Engineer: The target is a STAS domain-containing protein from Trebonia sp., possibly a single domain of it: MNTDPPSTGSDSLAFSVSREAGYAVLSVAGNIDTGTEQRFRDALASVLAHGAPRIVVDLSRVAFMSSAGVGVLMGVRRVLADAGGSLVLASPHGEVAQVLSITGVAEVIPVAASVADAVAALGS

The starting antibody Fv, numbered sequentially along each chain, is: VH: EVKLVESGGGLGQPGGSLRLSCATSGFTGKYDVENWARQPPGKALEWLGFILEFEGYDTTEYSASVKGRFTISRDNSQGILYLQMNTLRAEDSATYYCARTRFGKNTYWGQGTSVTVSS VL: DVLMTQTPLSLPVSLGDQASISCRFSQSLKDEDDDNDLEWYLQKSGQSPKLLIYKVSKRSSGVPDRFSGSGSGTDFTLKISRVEAEDLGVYYCFQREFLPNTFGGGTKLEIK

Modelled complex:
């Protein structure tokens, strides 16, 4: 069998950050797995280092999330809760939505159908 | 009571190296951002960079003036923040400060340590 | 990089005067309330900077209520309602909204 995996698999995670007054949106595209979870962690650490009290993580283009990725989200929630802020997840789907439900994350981190809905939920 | 105390300043030579330390104590917050800044004699303050530990990993950022020459690191077991200064230049002569920004709140500063790089 | 301009560079006053110091950005920090990461510091001669105001308008512990911060968008202001002798020194604004973080150029508050 050919052991040459697709060259973009573990290296295809991409980020963009939109910084607004009072909140930030981190948009993520690709898979959050063993090969990319450190990059996911670093992206969120950088957003936290800016001190924004309210964060949306846009998962609309995330096809897979490992248990380590879930752990990173829970870490962000803890930091923001300590500071009186909030975290909302936007547009999880497929297996990612299932992982968030099964792990109980959706009971402690609000989940919204869109980024616009997530931003509206930050104010509540 | 919170404290930040810088040390390791002194005379340096152009092209040489110095390592500054910042001892921290009394901080109970997690995920604080730890910074270095400097002030050349008679000039404005300049931010140099930060380090943030999150979920067991360090994330660093640097100003353009020092990127590639200076490195920020930590020793979590001793509560010490470091600034490794390589390829020193005369323009690096300044008082160096460590600072710790509590997430979403205020920043605490040390008293500073002086670095002079001979021309 | 985001450009940040602090004015004035020197602000001579008499004791008891009101003083106003401005920090202006080349990009908007967006229309929002007091949540921007903008700080004001006072540095007295021979001392380290002392935080006065964080998050635009929140006074640090122990800072007298004659100090107030305000602003939004591109323009932020520190006001001192009645200047006292211990208020003299150099004031800096500092932003952590964008990387790299930056200080303003400083404003020397001094007696006429």
């Amino acid at each position: 069998m050919n052991t040459d995996p697709p060259s973009t698999g573990s290296d295809s995670l991409a980020f963009s950050v939109s910084r607004e007054a009072g909140y930030a949106v981190l948009s993520v595209a690709g898979n959050i797995d063993t090969g990319t979870e450190q990059r996911f962690r670093d992206a969120l650490a950088s957003v936290l280092a800016h001190g924004a009290p309210r964060i949306v993580v846009d998962l609309s283009r995330v096809a897979f999330m490992s248990s380590a990725g879930v752990g990173v989200l829970m870490g962000v929630r803890r930091v923001l809760a300590d500071a009186g802020g909030s975290l909302v997840l936007a547009s999880p789907h497929g297996e990612v939505a299932q992982v968030l439900s099964i792990t109980g994350v959706a009971e402690v981190i609000p989940v919204a159908a869109s980024v616009a809905d997530a931003v509206a939920a930050l104010g509540s | 009571e919170v404290k930040l105390v810088e040390s390791g300043g002194g005379l340096g030579q152009p092209g040489g190296s110095l390592r500054l330390s910042c001892a921290t104590s009394g901080f109970t917050g997690k995920y604080d951002v730890e910074n270095w800044a400097r002030q050349p004699p008679g000039k404005a303050l300049e931010w140099l960079g930060f380090i943030l530990e999150f979920e067991g990993y360090d994330t660093t950022e640097y100003s353009a003036s020092v990127k590639g020459r200076f490195t920020i690191s930590r020793d979590n077991s001793q509560g010490i923040l470091y600034l490794q200064m390589n390829t020193l230049r005369a323009e690096d002569s300044a008082t160096y400060y460590c600072a710790r920004t509590r997430f979403g709140k205020n920043t605490y500063w040390g008293q500073g340590t002086s670095v002079t790089v001979s021309s | 990089d985001v450009l940040m301009t602090q004015t004035p560079l020197s602000l001579p006053v008499s004791l008891g005067d009101q003083a106003s110091i401005s920090c202006r950005f080349s990009q908007s920090l967006k229309d929002e309330d007091d949540d921007n990461d903008l700080e004001w510091y006072l540095q007295k001669s021979g001392q380290s900077p002392k935080l006065l105001i964080y998050k635009v308008s929140k006074r640090s512990s122990g800072v007298p209520d004659r100090f107030s911060g305000s602003g939004s968008g591109t323009d932020f202001t520190l006001k001192i309602s009645r200047v006292e002798a211990e208020d003299l020194g150099v004031y800096y604004c500092f932003q952590r909204e964008f990387l790299p973080n930056t200080f303003g150029g400083g404003t020397k508050l001094e007696i006429k």

Analyst: Every structure and effect here is a prediction, and none rests on a binding measurement.

Engineer: What happens with arginine in place of VH Glu55 and histidine in place of VL Arg96?

Analyst: Computed binding goes down sharply, so the starting design remains the reference. Glu55, in CDR-H2, lies against target Arg41 and forms a salt bridge with target Arg78, while Arg96, in CDR-L3, only grazes the target. The variant has no reliable docked position, but an arginine between two target arginines would plausibly be repelled.

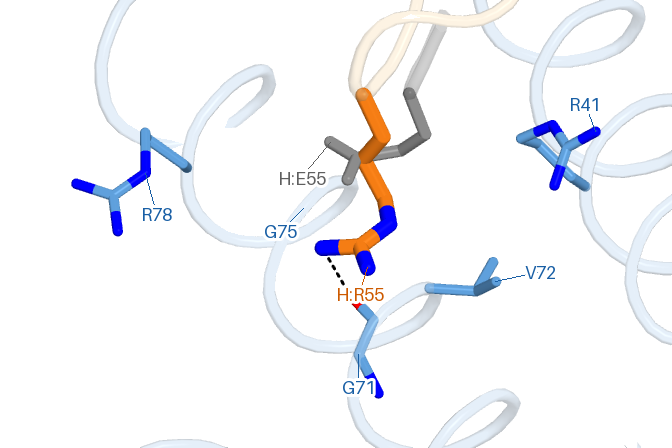
Arginine (orange) in place of VH Glu55 (gray), with target residues including Arg41 and Arg78 in blue. In every panel, a dashed line is a polar contact in that particular model; a bond that most other predictions lack is treated as absent in the text.

Engineer: And glycine in place of VL Glu32 with glutamine in place of VL Asp37, both in CDR-L1?

Analyst: The pair is predicted to be helpful and becomes the reference. Gln37 rests against target His50, which the aspartate only brushed, and Gly32 comes just within reach of target Ala21. VL Glu97 gains a hydrogen bond to that histidine as VL Leu99 loses its packing there. A longer, neutral side chain may suit position 37, though neither substitution is tested alone.

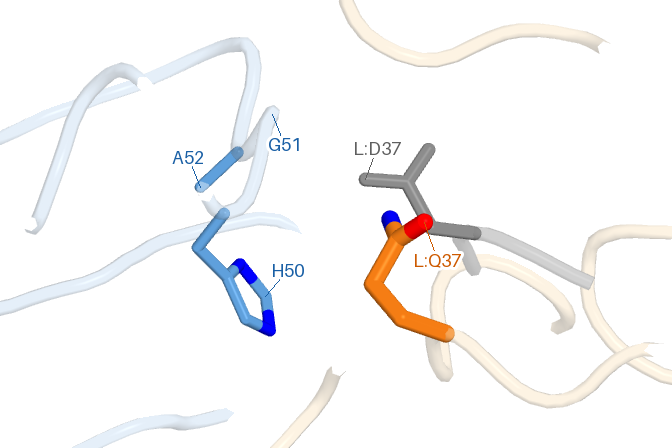
Glutamine in place of VL Asp37, with target His50, Gly51 and Ala52.

Engineer: What about isoleucine in place of VL Arg96 and glycine in place of VL Glu97?

Analyst: They are predicted to be harmless, with no gain, so the reference stays. Target His50 loses the Glu97 hydrogen bond and its packing with VL Gln37, but regains VL Leu99. That exchange may explain why neither original CDR-L3 side chain seems essential here.

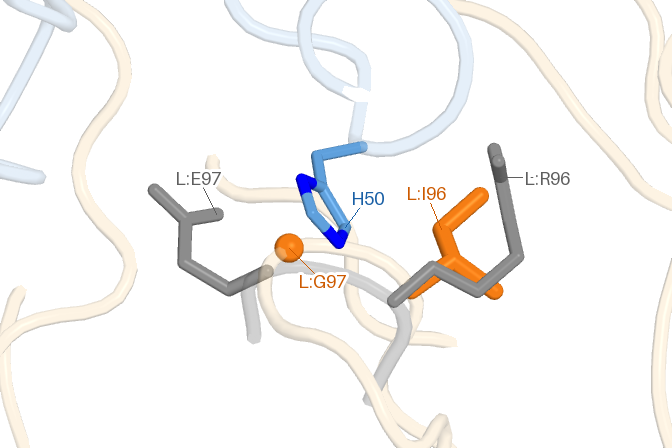
Isoleucine and glycine in place of VL Arg96 and Glu97 near target His50, with the old binder laid onto the new pose.

Engineer: Suppose we take glycine in place of VH Phe54, asparagine in place of VH Gly104 and methionine in place of VL Glu97.

Analyst: The calculation strongly disfavors this variant and cannot place it with confidence. Phe54, in CDR-H2, covers a largely nonpolar helical patch of target Arg41, Ala45, Leu48, Gly75, Val76 and Val79. Glycine would leave it bare, a likely cost, although the variant also enlarges a CDR-H3 residue beside target Gly51 and removes Glu97's hydrogen-bonding group.

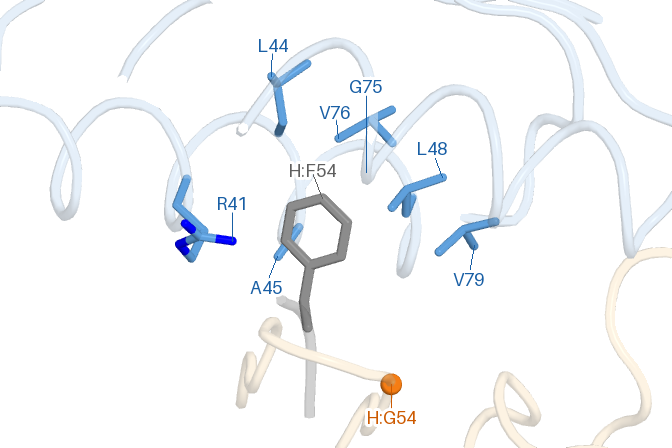
Glycine in place of VH Phe54, with target Ala45, Leu48, Val76 and Val79.

Engineer: How about glutamate in place of both VH Phe50 and VH Phe54, with phenylalanine in place of VL Asp31?

Analyst: This is expected to be a much weaker binder, and no dependable complex emerges. In the reference, Phe50 sits on target Ala49, Phe54 covers the nonpolar patch, and Asp31 skims target Ala21. Burying two carboxylates against hydrocarbon is probably costly, since they must shed water.

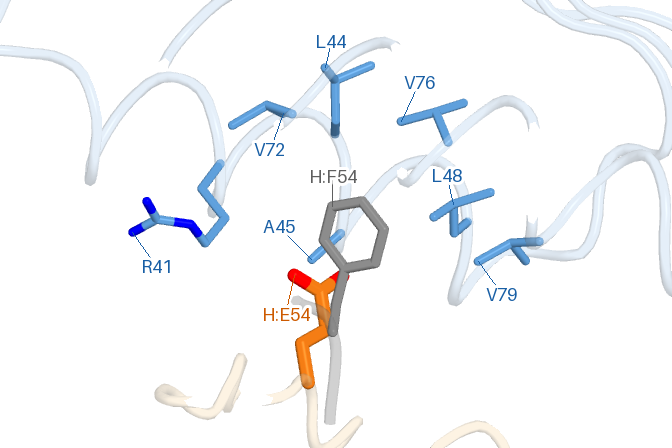
Glutamate in place of VH Phe54, laid onto the earlier pose, with target Ala45, Leu48 and Val76.

Engineer: What of tyrosine in place of VH Glu55, leucine in place of VL Asp35 and tyrosine in place of VL Gln37?

Analyst: The set is predicted to be very harmful, leaving the binding mode unresolved. Tyrosine cannot reproduce Glu55's salt bridge with target Arg78. The CDR-L1 substitutions could also disturb the contacts of Asp35 with target Gly22 and Gln37 with target His50, so the cause is uncertain.

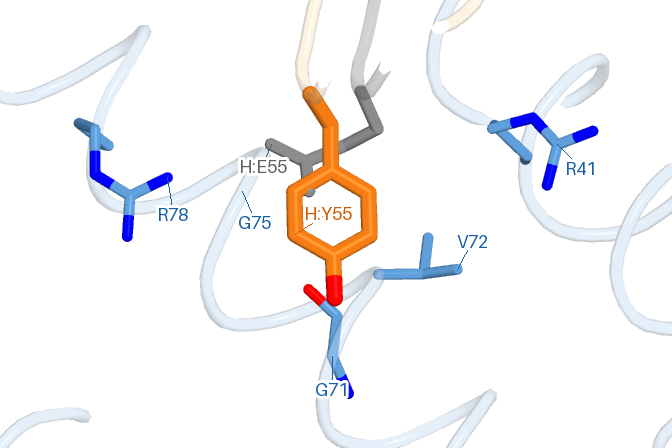
Tyrosine in place of VH Glu55, with target Arg41, Gly75 and Arg78.

Engineer: And asparagine in place of VH Leu52, leucine in place of VH Phe103 and isoleucine in place of VH Gly104?

Analyst: Computed binding falls steeply, with no trustworthy structure to inspect. In the reference, Leu52 of CDR-H2 meets target Ala45 and Ala49, while Phe103 of CDR-H3 spans target Leu48, Gly51, Val79, Leu80 and Ala83. Asparagine may be too polar for the alanines, and isoleucine may crowd the target loop at Gly51.

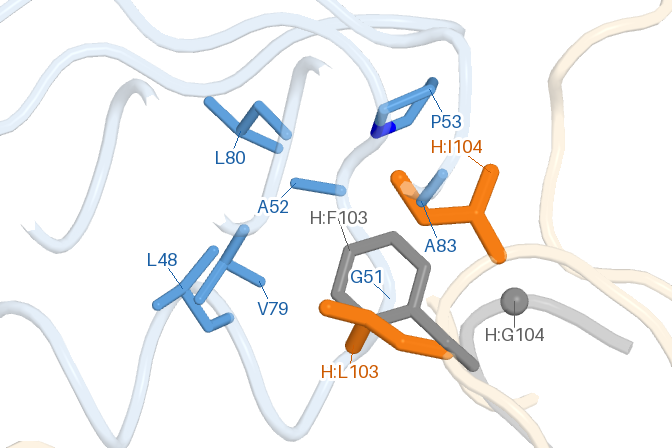
Leucine and isoleucine in place of VH Phe103 and Gly104, with target Leu48, Gly51 and Ala83.

Engineer: What follows from glycine in place of VH Tyr57, leucine in place of VH Phe103 and glycine in place of VL Asp34?

Analyst: Computed binding goes up, and all three enter the reference. Leu103 keeps only the packing on target Ala83, and Gly57 gives up the tyrosine's hold on target Gln38 and Arg41. However, the backbones of VH Asp58 and Lys30 gain hydrogen bonds to target Gln38 and Asp82, respectively, and VH Tyr31 meets target Arg78. Smaller residues may let the loops settle differently. VL position 34 has no lasting contact either way. Leu103 alone is thus unlikely to explain the previous variant's drop.

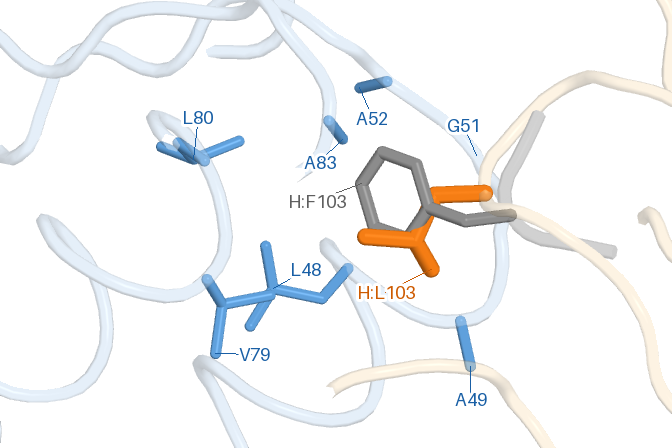
Leucine in place of VH Phe103, with target Leu48, Val79 and Ala83.

Engineer: Consider aspartate in place of VL Lys30, alanine in place of VL Arg96 and lysine in place of VL Glu97.

Analyst: That is disfavored by the calculation. Arg96's hydrogen bond to the backbone of target Ala49 disappears, as does Glu97's to target His50, and position 30 loses its slight contact with target Arg19. The Ala96 backbone bonds to the histidine, apparently without making up the difference.

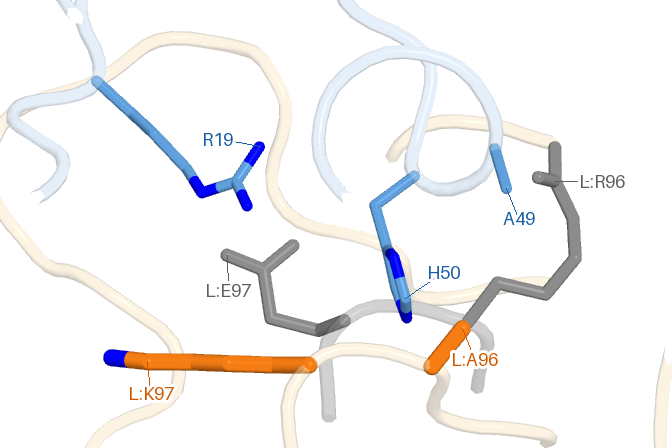
Alanine and lysine in place of VL Arg96 and Glu97, with target Arg19, Ala49 and His50.

Engineer: What about aspartate in place of both VH Glu55 and VL Leu99?

Analyst: This is expected to be a stronger binder and takes over as the reference. Asp55 keeps the negative charge, trading the salt bridge with target Arg78 for one with target Arg41, plus a backbone hydrogen bond. Asp99, in CDR-L3, hardly reaches the target. Elsewhere, VH framework residue Glu61 gains hydrogen bonds to target Ser46 and His50, while VL Arg96 and Glu97 lose those just described. Either substitution could drive the gain.

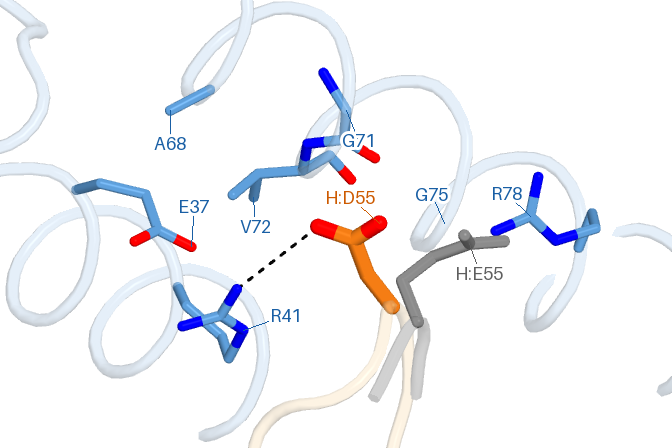
Aspartate in place of VH Glu55, with target Arg41, Gly71 and Arg78.

Engineer: And glutamine in place of VH Phe54, glycine in place of VH Thr59 and valine in place of VL Gly32?

Analyst: Computed binding is about level, so none is kept. Gln54 loses much of the ring's packing but retains target Ala45 and hydrogen-bonds to the backbone of target Arg41. Thr59's bond to target Asp42 gives way to one from the VH Thr60 backbone, and Val32 makes no stable contact. Position 54 thus seems able to take a neutral polar residue that finds a partner.

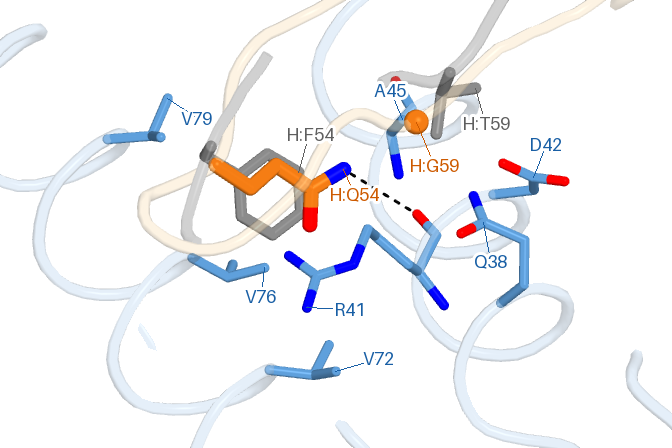
Glutamine and glycine in place of VH Phe54 and Thr59, with target Arg41, Asp42 and Ala45.

Engineer: How do histidine in place of VH Tyr31 and phenylalanine in place of VL Lys30 fare?

Analyst: They are predicted to be harmless, and the reference is unchanged. In CDR-H1, Tyr31 lies along target Arg78, Val79 and Asp82, whereas histidine keeps only the valine. New packing of Phe30 on target Arg19 and VH Leu103 on target Leu48 may offset that loss.

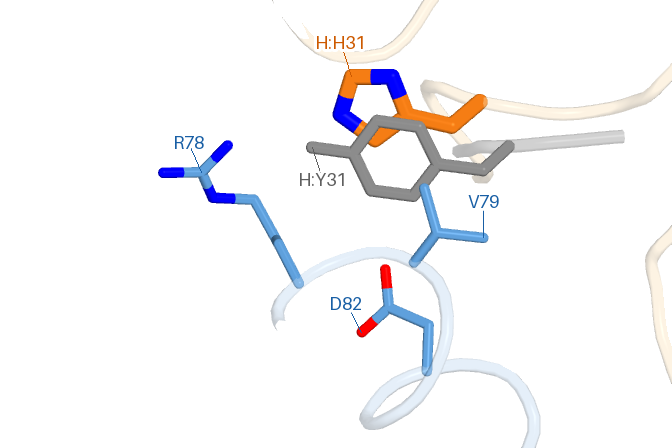
Histidine in place of VH Tyr31, with target Arg78, Val79 and Asp82.

Engineer: What of glycine in place of VH Leu103 and alanine in place of VL Arg96?

Analyst: The pair is strongly disfavored by the calculation. Leu103 lightly touches target Leu48, Ala49, Val79 and Ala83, but glycine reaches only Ala83. Position 96 loses its backbone hydrogen bond to target His50, and VH Tyr31 comes off target Asp82. An empty nonpolar space may contribute, but these modest changes do not fully explain so large a drop.

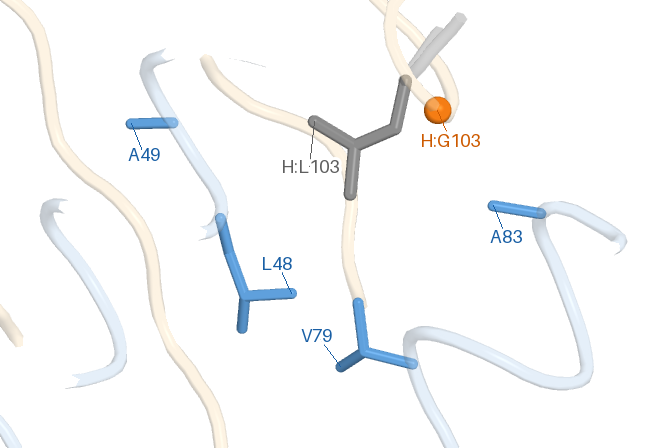
Glycine in place of VH Leu103, with target Leu48, Ala49, Val79 and Ala83.

Engineer: And isoleucine in place of VH Phe54, alanine in place of VH Lys105 and glycine in place of VL Asp33?

Analyst: The calculation favors this variant, which becomes the reference. Ile54 covers target Arg41, Ala45, Gly75 and Val76 as the ring did, exchanges target Val79 for Leu48, and adds a backbone hydrogen bond to the arginine. Its branched shape may fit these helices well. The other two positions have no sustained contact before or after, but could act indirectly. One possible liability appears, as VH Asp32 approaches the like-charged target Asp82.

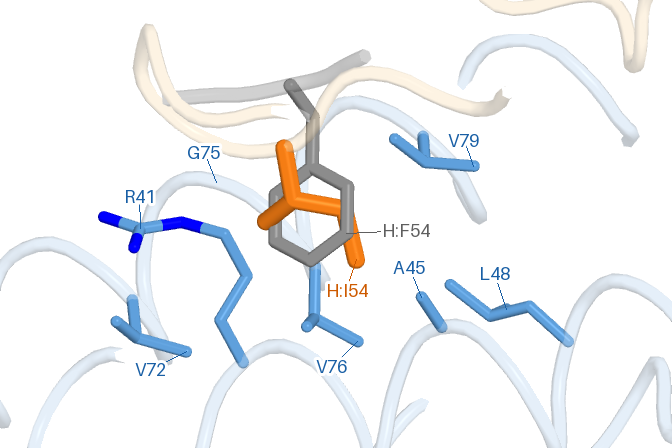
Isoleucine in place of VH Phe54, with target Arg41, Ala45, Leu48 and Val76.

Engineer: Consider arginine in place of VH Tyr31, tyrosine in place of VL Asp35 and asparagine in place of VL Glu97.

Analyst: Computed binding hardly moves, and the reference holds. Arg31 trades the tyrosine's packing for a salt bridge with target Asp82, whose close approach to VH Asp32 disappears. Tyr35 does the reverse, giving up a salt bridge with target Arg54 to hydrogen-bond to target Arg19 and lie on the target's Gly51 to Pro53 loop. Position 97 stays marginal. The trades may simply cancel.

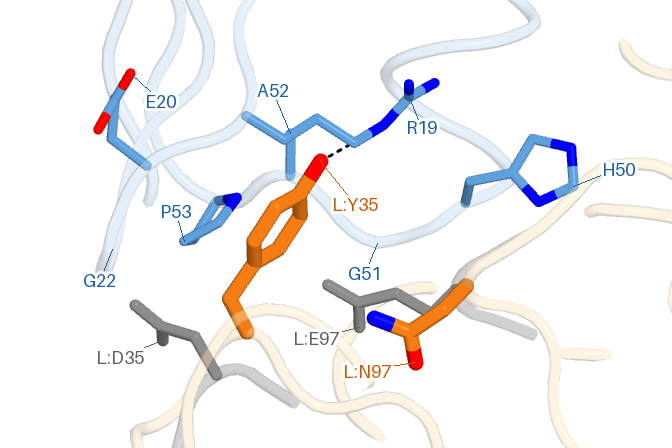
Tyrosine and asparagine in place of VL Asp35 and Glu97, with target Arg19, His50, Gly51 and Pro53.

Engineer: What about phenylalanine in place of VH Gly29, valine in place of VH Leu52 and lysine in place of VL Glu97?

Analyst: Together they are predicted to be very harmful, and no convincing docking results. Valine may be too short to match Leu52's packing on target Ala45 and Leu48. A ring might also crowd CDR-H1 where Gly29 skirts target Asp82, and lysine adds positive charge near target Arg19. Their effects cannot be separated.

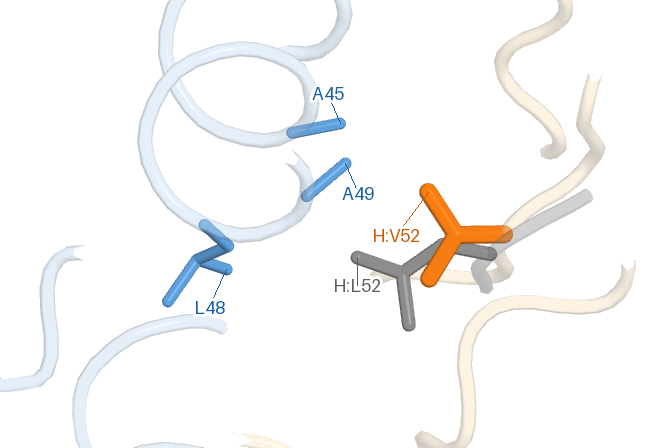
Valine in place of VH Leu52, with target Ala45, Leu48 and Ala49.

Engineer: Which design comes out best overall?

Analyst: The current reference, with VH Ile54, Asp55, Gly57, Leu103 and Ala105, and VL Gly32, Gly33, Gly34, Gln37 and Asp99. Its interface is confidently modelled, and it is expected to be a far stronger binder than the start: VH: EVKLVESGGGLGQPGGSLRLSCATSGFTGKYDVENWARQPPGKALEWLGFILEIDGGDTTEYSASVKGRFTISRDNSQGILYLQMNTLRAEDSATYYCARTRLGANTYWGQGTSVTVSS VL: DVLMTQTPLSLPVSLGDQASISCRFSQSLKDGGGDNQLEWYLQKSGQSPKLLIYKVSKRSSGVPDRFSGSGSGTDFTLKISRVEAEDLGVYYCFQREFDPNTFGGGTKLEIK

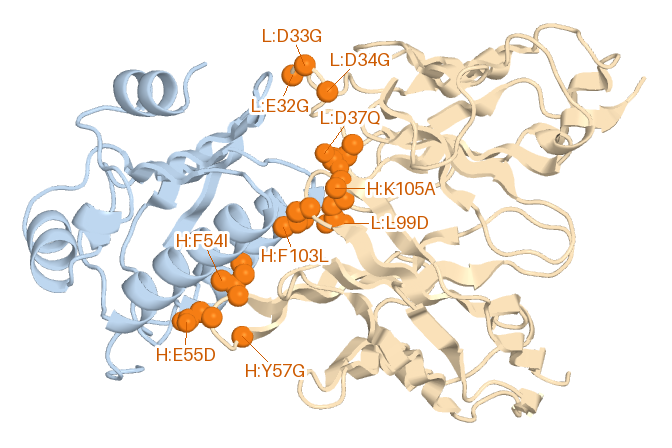
The final complex, with the target pale blue, the binder pale orange and side chains that differ from the start as orange spheres.

Engineer: So what does this target want from a binder?

Analyst: The predictions favor nonpolar cover for the target helices around Ala45, Leu48, Ala49, Val76 and Val79, supplied by VH Tyr31, Val33, Phe50, Leu52, Ile54 and Leu103. They also favor an acid at VH 55, within reach of target Arg41 and Arg78, and in the final model it pairs with the latter. Around this core, VH Thr59 and the Asp58 backbone hydrogen-bond to target Asp42 and Gln38, and VL Asp35 pairs with target Arg54. Target His50 takes hydrogen bonds from VH Glu61, VL Asn101 and the VL Arg96 backbone. Glycines in place of the acids at VL 32 to 34 accompany predicted gains.

The calculation disfavors variants with arginine or tyrosine at VH 55, glycine or glutamate at VH 54, glutamate at VH 50, asparagine or valine at VH 52, glycine at VH 103, larger residues at VH 104, or alanine at VL 96. Every substitution comes with others, so each of these preferences is an inference.